Designing a minibinder against a Streptomyces transcriptional activator domain

The starting design was a 69-residue minibinder that set a loop, a strand and a helix against its target, a bacterial transcriptional activator domain-containing protein from Streptomyces.

Target sequence: MLSPAVHVDLHRVWESARQVIERVQPVPVDWACRVSDLSRELLPGWAEDWLILERERWDQMRVYALESLAQQCQEADQYLPALQAAVAAMNIDPIRETAHRIVIQVHIAEGNVASALKRYHNYRAFLSRELNVAPSSQMTQLVRNLTTTQL

Starting binder: SPFLYSKDSYVEYIGDYTIVVYKKDGYWYLKLFDKNGNIIKEAKVKKPSELAKEMKEFKKRAVIEYKRQ

Folding the sequences together gives this model.
């Protein structure tokens, strides 16, 4: 059984994640604190059987919250927060396409075509190596337009 | 508390695919369902380390099926 203090900390992070996912408020002023909290693994030094499923639940919640925060920041043209939230999500679940797409879109918005293409190619290589699949057509189309001259 | 309400079961959705994990009679069961409810992968393991490994493999399989759909 977890101590009361640990229960309070975990409940606070879950509630913070819920608020981000449900968009209770505009891009939070404390976005960096939320990214930091959501980057923490659940009880990393513990080796209890019941934590296996709870860690999966924790990781799923964290990824959704970080992706939602990244999307909200991108929509508000706050590119540094968007990148930091999206990278945090990728570190938890590098297979999911959403965070990679947000990073590419931010680079495009900033005029960093080389960085957008590098992110796409790294993700494509990762998917090919790990799963022998390609990125979605949506992702491919996003970067295809970057290499086309305006004719 | 999120830690006490579902210790013995877990569900994850990847597109139209569903991963279900549950514990019964000292074993862990994993099932991957397609959108029609057909089982396309399943496993039965006893050790926690095997469960963690299988959950990763089931997630990978679900992503493969979803992207090739």
């Amino acid at each position: 059984m977890l101590s009361p203090a640990v229960h309070v900390d975990l409940h606070r992070v879950w509630e913070s994640a819920r608020q981000v996912i449900e968009r209770v408020q505009p891009v939070p002023v404390d976005w960096a604190c939320r990214v930091s909290d959501l980057s923490r693994e659940l009880l990393p030094g513990w080796a209890e059987d019941w934590l296996i499923l709870e860690r999966e639940r924790w990781d799923q919640m964290r990824v959704y919250a970080l992706e939602s925060l990244a999307q909200q920041c991108q929509e508000a043209d706050q590119y540094l927060p968007a990148l930091q939230a999206a990278v945090a999500a990728m570190n938890i679940d590098p297979i999911r396409e959403t965070a990679h797409r947000i990073v590419i879109q931010v680079h495009i918005a900033e005029g960093n075509v080389a960085s957008a293409l590098k992110r796409y190619h790294n993700y494509r290589a990762f998917l090919s190596r790990e799963l022998n699949v390609a990125p979605s057509s949506q992702m491919t189309q996003l970067v295809r337009n970057l290499t086309t001259t305006q004719l | 508390s999120p830690f006490l309400y579902s210790k013995d079961s877990y569900v994850e959705y990847i597109g139209d695919y569903t991963i279900v994990v549950y514990k019964k009679d000292g074993y862990w069961y994993l099932k991957l369902f397609d959108k029609n409810g057909n089982i396309i992968k399943e496993a039965k393991v006893k050790k926690p380390s095997e469960l963690a490994k299988e959950m990763k493999e089931f997630k990978k399989r679900a992503v493969i099926e979803y992207k090739r759909q």

The binder's opening loop and first strand lay along a target helix bearing Leu53, Glu56 and Arg57. Its own helix ran from target Asp49 and Ile52, past Asp93 and Glu97, to a hydrophobic patch of Ile95, Leu127, Leu131 and Val133. All structures and binding outcomes here came from computer prediction, and none was measured.

Each design was made from the best design so far and compared with it. Swapped residues always belong to the binder.

1. The first design changed Met55 to Ile, in the binder helix, where methionine rested against target Leu53 and Glu56. The swap was computed to be favorable and was kept. Isoleucine touched only Glu56, so the contacts did not explain the gain; a less flexible side chain may have cost less to hold in place.

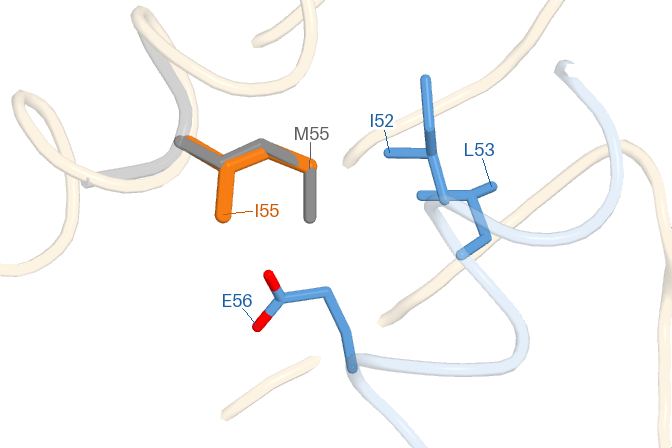
Met55 to Ile near target Ile52, Leu53 and Glu56, with the old side chain gray, the new one orange and target residues blue. These views use one predicted model apiece and draw its polar contacts as dashes; some don't hold up in repeat predictions, and the text doesn't count them.

2. Two helix swaps followed, Lys56 to Leu and Lys67 to Ile. Lys56 had no lasting target contact, while Lys67 paired with target Glu97 and lay against Leu127 and Val133. Together they were predicted to stabilize the complex, and both were carried forward. Leu56 stayed clear of the target, and Ile67 traded the salt bridge for packing against Leu127 and Ser136. Binder Pro2 and Phe3 gained contacts while Arg68 lost its own, so the benefit could not be assigned to one change.

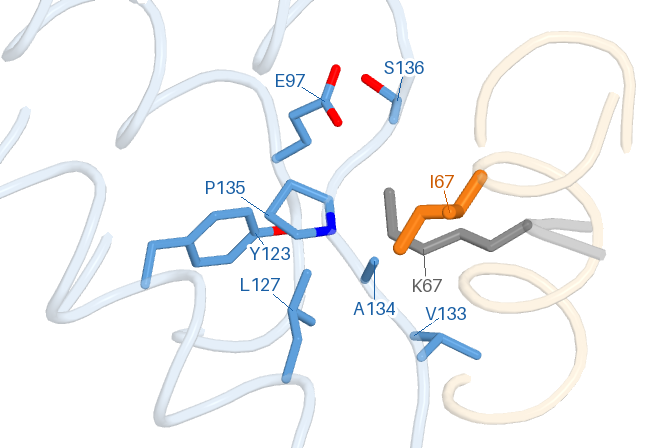
Lys67 to Ile among target Glu97, Leu127, Val133 and Ser136.

3. On the first strand came Ser9 to Glu and Glu12 to Arg. Ser9 made a backbone hydrogen bond to target Arg57, and Glu12 paired with target Arg96 but sat near the like-charged Asp93. This design was computed to be favorable and became the best design so far. Glu9 kept the backbone bond, while Arg12 lay against Gln60 and formed a salt bridge with Asp93. Turning repulsion into attraction plausibly helped, although neither swap was tried alone.

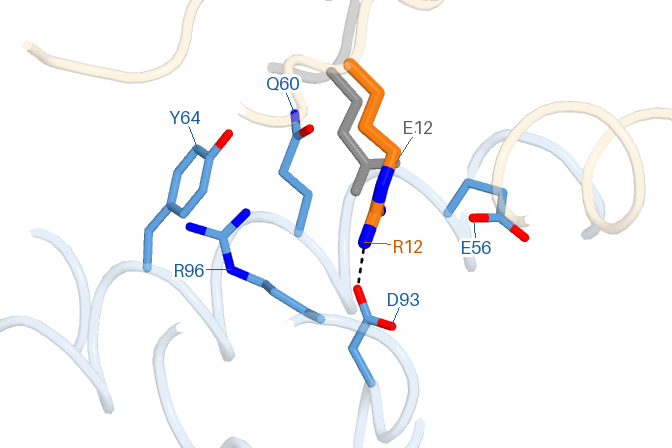
Glu12 to Arg with target Glu56, Gln60, Asp93 and Arg96.

4. This design combined Tyr10 to Pro, Ala52 to Glu, Ile64 to Phe and Ile67 to Tyr. On the target, Tyr10 covered Leu53, Glu56 and Arg57, Ala52 touched Ile52, Ile64 met Leu131 and Val133, and Ile67 met Leu127 and Ser136. The set was predicted to destabilize the complex greatly and was dropped. Tyr67 gained a hydrogen bond to Glu97, but Phe64 lost Leu131 and Pro10 made no lasting contact. Proline lacks a backbone NH and may have distorted the strand, since binder residues 9 and 11 also lost their backbone bonds to the target.

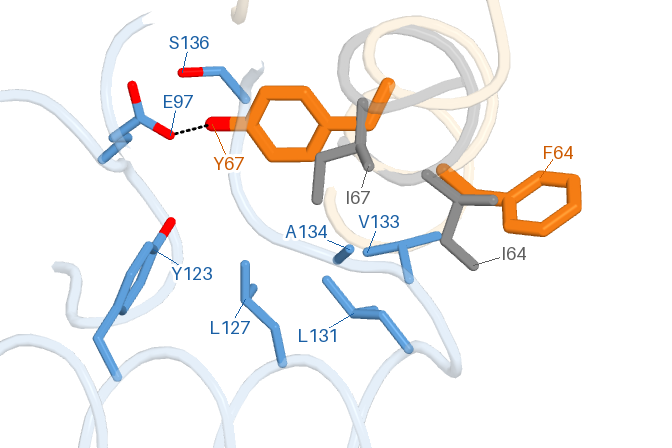
Ile67 to Tyr and Ile64 to Phe beside target Glu97, Leu127, Leu131 and Val133.

5. Next were Phe3 to Tyr, Glu9 to Ser, Tyr10 to Phe and Arg12 to Glu. Phe3 nestled against target Trp14, Ile21 and Met61, Glu9 and Tyr10 held the helix around target Arg57, and Arg12 paired with Asp93. The result was computed to be unfavorable and was set aside. Ser9 and Phe10 preserved the old contacts, but Tyr3 came away from the target and Glu12 again put a negative charge beside Asp93. Either could account for the setback.

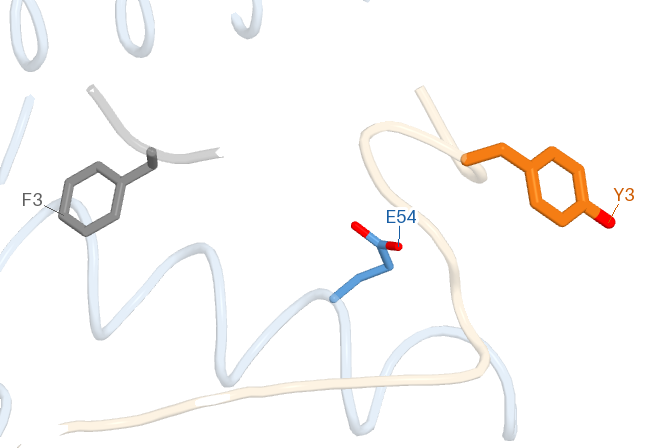
Phe3 to Tyr near target Glu54, with the old binder laid onto the new pose.

6. The swaps here were Tyr5 to Leu, Tyr10 to Trp, Lys60 to Ala and Tyr66 to Trp. Tyr5 touched target Glu54 and Arg57, Tyr10 covered Leu53, Glu56 and Arg57, Lys60 lay on Leu131, and Tyr66 hydrogen-bonded to Glu97. Computed to be strongly unfavorable, the design was discarded. Leu5 and Ala60 only grazed the target, Trp10 lost Arg57, and Trp66 rested on Glu97 and Ser136. Thinner packing at several sites probably added up.

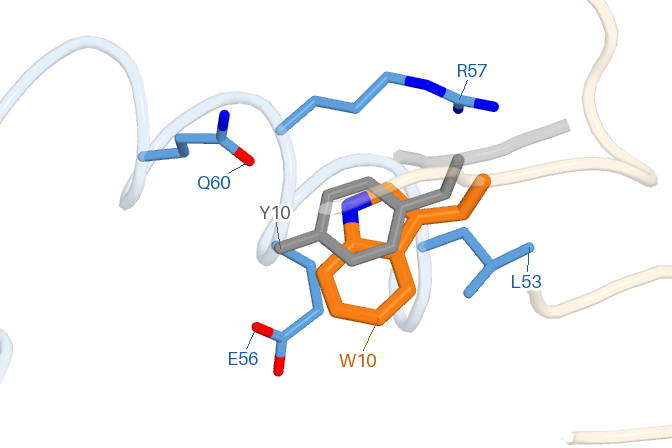
Tyr10 to Trp against target Leu53, Glu56, Arg57 and Gln60.

7. Phe3 to Leu and Glu9 to Arg were joined by Ile55 to Val and Lys60 to Pro. The old residues touched, respectively, the target's Trp14 patch, Arg57, Glu56 and Leu131. These swaps were predicted to destabilize the complex severely and were not kept. No reliable pose emerged, so there were no contacts to read. Proline within the helix was one suspect, and a new positive charge near Arg57 was another.

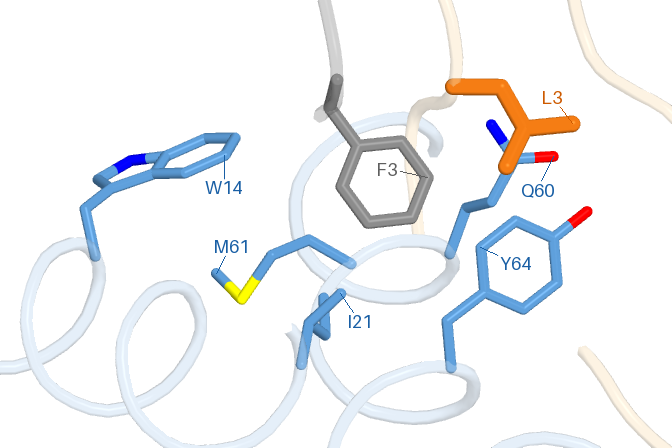
Phe3 to Leu near target Trp14, Ile21 and Met61, with the variant laid onto the earlier pose.

8. A single helix swap, Val63 to Ile, enlarged a residue seated against target Ile95 and Leu131. It was computed to be unfavorable, and valine stayed. Isoleucine touched the same residues, but binder Val11 lost its backbone bond to target Gln60. The extra carbon may have nudged the binder out of a snug fit.

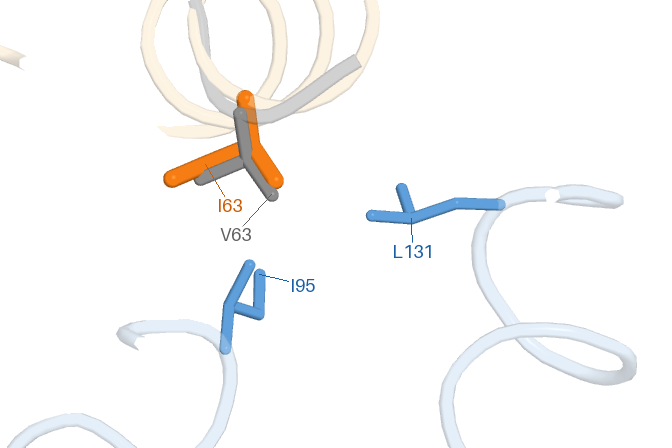
Val63 to Ile beside target Ile95 and Leu131.

9. Tyr66 to Trp was then tried alone, replacing a ring that leaned on target Glu97 and hydrogen-bonded to it. The swap was predicted to leave the complex about as stable as before and was not adopted. Tryptophan lost the hydrogen bond but reached Ser136 as well as Glu97, so broader packing perhaps offset the loss.

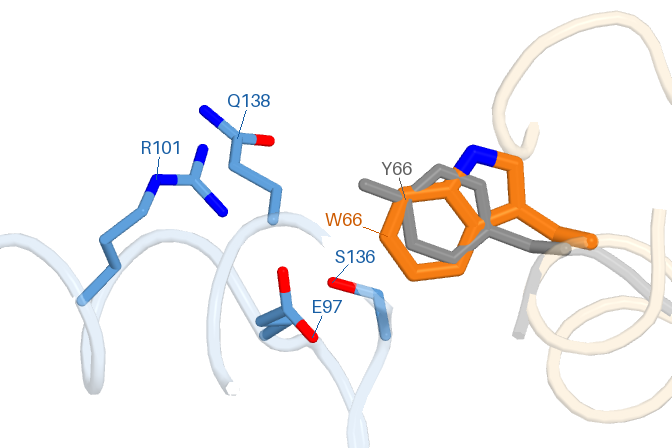
Tyr66 to Trp with target Glu97, Arg101, Ser136 and Gln138.

10. This design paired Ser1 to Glu with Arg12 to Leu. Ser1 had no persistent contact, whereas Arg12 touched target Gln60 and bridged to Asp93. The pair was predicted to destabilize the complex and was rejected. Glu1 remained free, and Leu12 kept Gln60 but could form no salt bridge. The missing positive charge was the likelier cause, in keeping with designs 3 and 5.

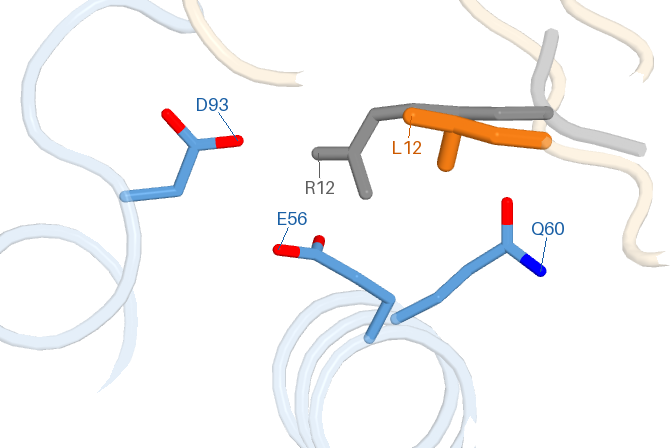
Arg12 to Leu near target Glu56, Gln60 and Asp93.

11. Tyr10 to Phe was combined with Tyr66 to Trp, at residues touching the target's Leu53, Glu56 and Arg57 and its Glu97, respectively. The combination was computed to be roughly neutral, leaving the best design so far unchanged. Phe10 kept the same partners, and Trp66 sat as in design 9. The hydroxyl at position 10 seemed dispensable.

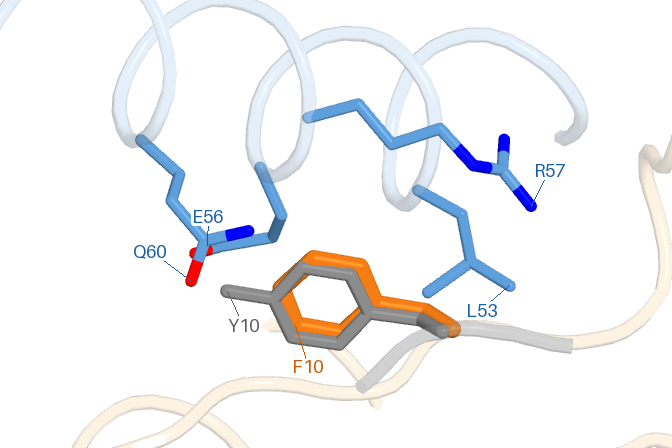
Tyr10 to Phe against target Leu53, Glu56, Arg57 and Gln60.

12. Tyr10 to Phe and Tyr66 to Trp returned, with Ala52 to Glu and Lys59 to Arg. The tyrosines started from the same contacts, Ala52 touched target Ile52, and Lys59 by now paired with target Glu56. This design was predicted to stabilize the complex, and all four swaps were carried forward. Arg59 bridged to Asp93, Glu52 stayed on Ile52, Phe10 added Gln60, and Trp66 added Ser136. Binder Phe3 also shifted onto target Leu10 and Trp58. Since the aromatic pair had been neutral, the gain probably required Arg59, Glu52 or both; arginine's long reach and broad charged tip would suit Asp93.

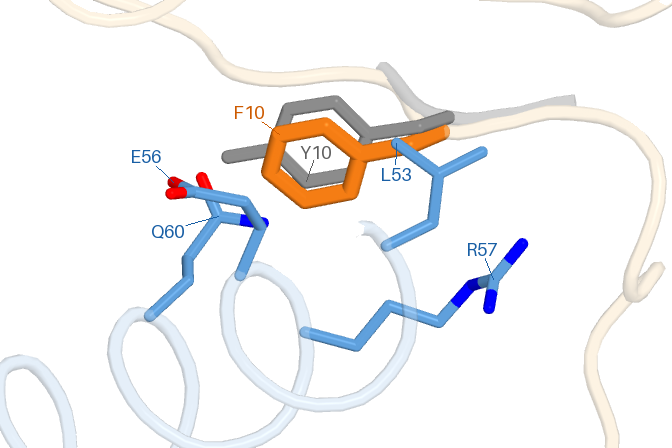
Tyr10 to Phe with target Leu53, Glu56, Arg57 and Gln60.

13. Phe10 to Tyr came with Leu51 to His, Arg59 to Leu and Val63 to Leu. Phe10 lay along the target helix from Leu53 to Gln60, Leu51 touched Ile52, Arg59 paired with Asp93, and Val63 met Ile95 and Leu131. The outcome was computed to be highly unfavorable, and nothing was retained. The binder could not be placed with confidence. Tyrosine had served at position 10 before, so suspicion fell on the helix swaps, which removed a charge, added polarity at a hydrophobic contact and enlarged position 63.

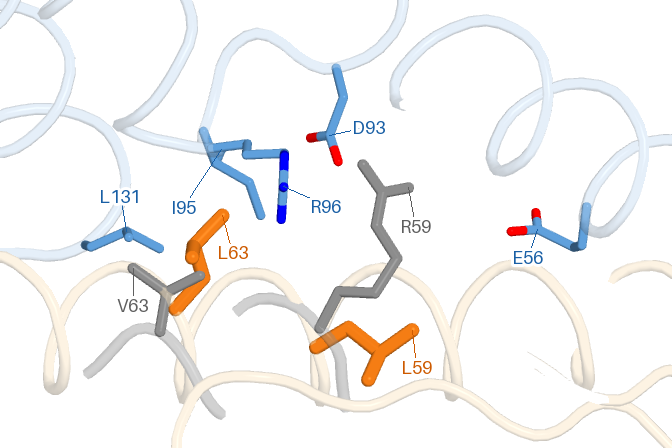
Val63 to Leu and Arg59 to Leu near target Asp93, Ile95 and Leu131, with the variant laid onto the earlier pose.

14. The next swaps were Phe3 to Tyr and Leu51 to Trp. Phe3 rested on target Leu10 and Trp58, and Leu51 on Ile52. A large destabilization of the complex was predicted, and both were dropped. Tyr3 moved to Trp14, while Trp51 spread over Ile52, Leu53 and Glu56. Binder Tyr5 lost target Glu54, and binder Val21 lost Leu53, suggesting that the larger side chains displaced useful contacts nearby.

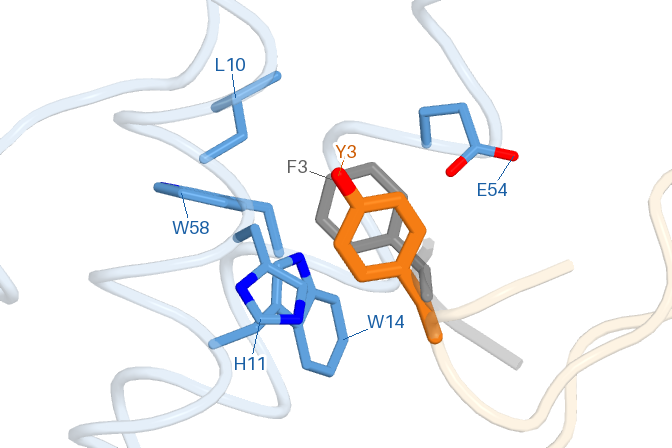
Phe3 to Tyr among target Leu10, Trp14, Glu54 and Trp58.

15. This design made Lys7 to Pro in the opening loop and Pro48 to Ile in the helix. Lys7 only brushed target Leu53, Glu54 and Arg57, and Pro48 sat against Asp49. The swaps were computed to be unfavorable and went no further. Pro7 remained peripheral and Ile48 added Ile52, but binder Phe10 lost Gln60 and Val21 lost Leu53. Moving prolines in and out may have altered the backbone, though the contacts did not settle the cause.

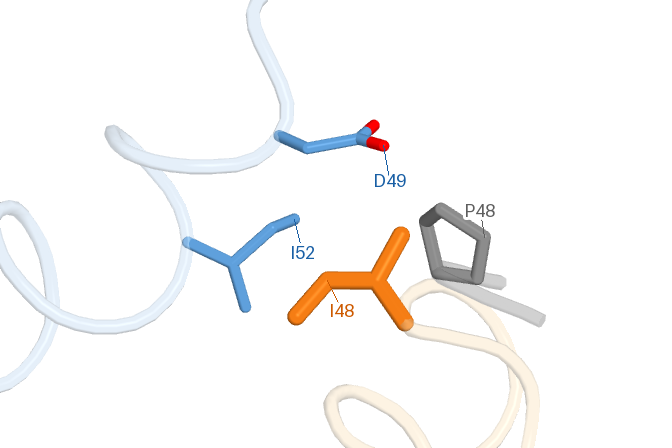
Pro48 to Ile beside target Asp49 and Ile52.

16. Phe10 to Trp was paired with Glu52 to Val. Phe10 covered target Leu53, Glu56, Arg57 and Gln60, and Glu52 touched Ile52. The design was predicted to destabilize the complex sharply and was abandoned. It gave no dependable pose. Tryptophan may be too bulky here, as design 6 also hinted, but valine's poor fit to helices could have contributed.

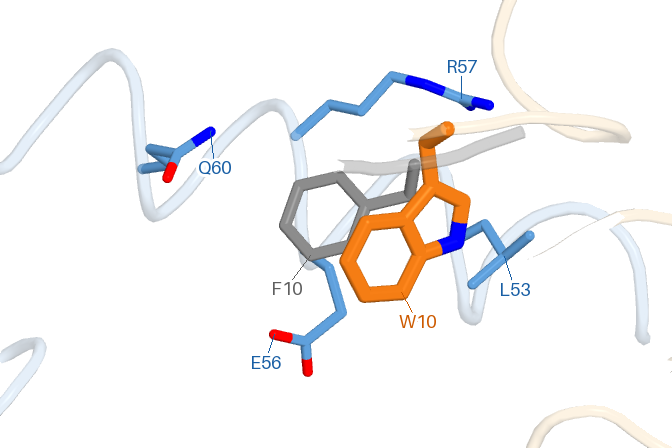
Phe10 to Trp near target Leu53, Glu56, Arg57 and Gln60, with the variant laid onto the earlier pose.

17. Phe10 to Leu, alone, removed the ring from that same stretch of target helix. Its effect was computed to be essentially neutral, and phenylalanine was retained. Leucine lost Gln60 but still covered Leu53, Glu56 and Arg57. The position apparently needed moderate hydrophobic bulk more than an aromatic ring.

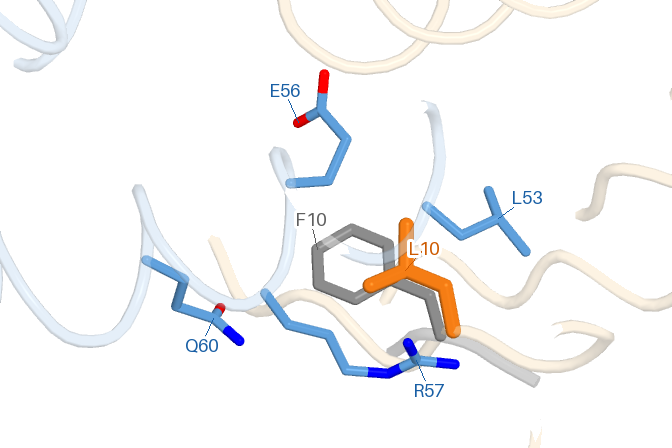
Phe10 to Leu against target Leu53, Glu56, Arg57 and Gln60.

18. In the helix came Lys60 to Tyr and Ile64 to Pro. Both old residues touched target Leu131, and Ile64 also reached Val133. The pair was computed to be very unfavorable and was not taken up. The prediction found no trustworthy pose. Proline probably disrupted the helix over the hydrophobic patch, although the tyrosine's share remained unknown.

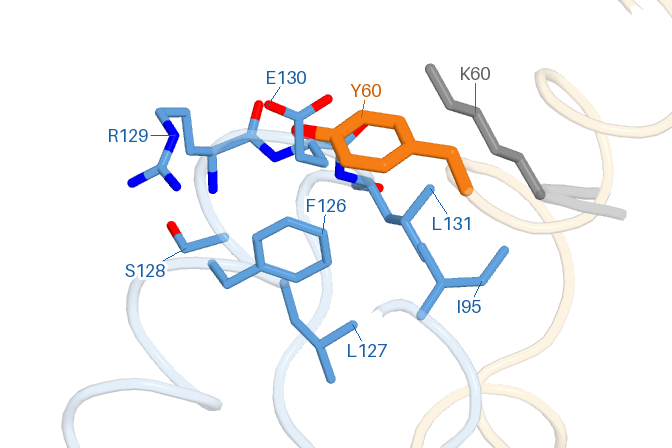
Lys60 to Tyr near target Ile95, Leu127 and Leu131, with the variant laid onto the earlier pose.

The best overall was design 12, which was predicted to form a far more stable complex than the start, with a confidently modelled interface. It carried Glu9, Phe10, Arg12, Glu52, Ile55, Leu56, Arg59, Trp66 and Ile67.

Final binder: SPFLYSKDEFVRYIGDYTIVVYKKDGYWYLKLFDKNGNIIKEAKVKKPSELEKEILEFRKRAVIEWIRQ

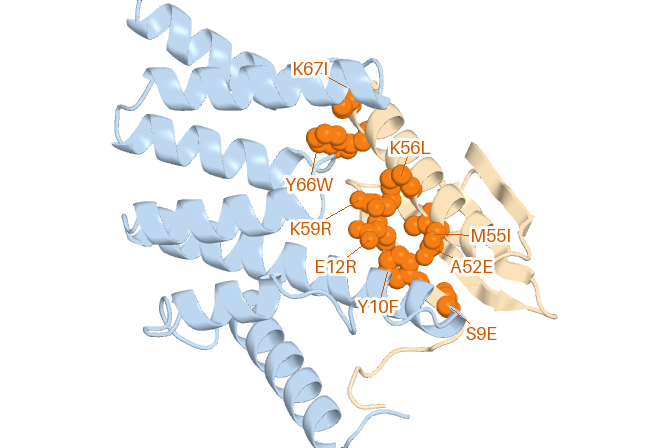
The whole final complex, with the target pale blue, the binder pale orange and side chains that differ from the start as orange spheres.

For this target, the predictions favored a binder strand held against Arg57 and Gln60 by backbone hydrogen bonds from positions 9 and 11. Position 10 took Phe, Tyr or Leu over target Leu53, Glu56 and Arg57, and the opening loop was anchored by Phe3 and Tyr5. The target's acidic Glu56 and Asp93 were best met by positive charge, supplied by arginines at 12 and 59. Along the binder helix, the predictions favored compact hydrophobic side chains: Leu51 on target Ile52, Ile55 on Glu56, and Val63 and Ile64 on the patch of Ile95, Leu131 and Val133. Position 66 accepted Tyr or Trp beside target Glu97.

The predictions disfavored extra bulk at 63, even by one carbon. With less certainty, because these swaps came in groups, they also argued against an acidic or uncharged residue at 12, tyrosine at 3, tryptophan at 10 or 51, and proline within the contacting strand or helix.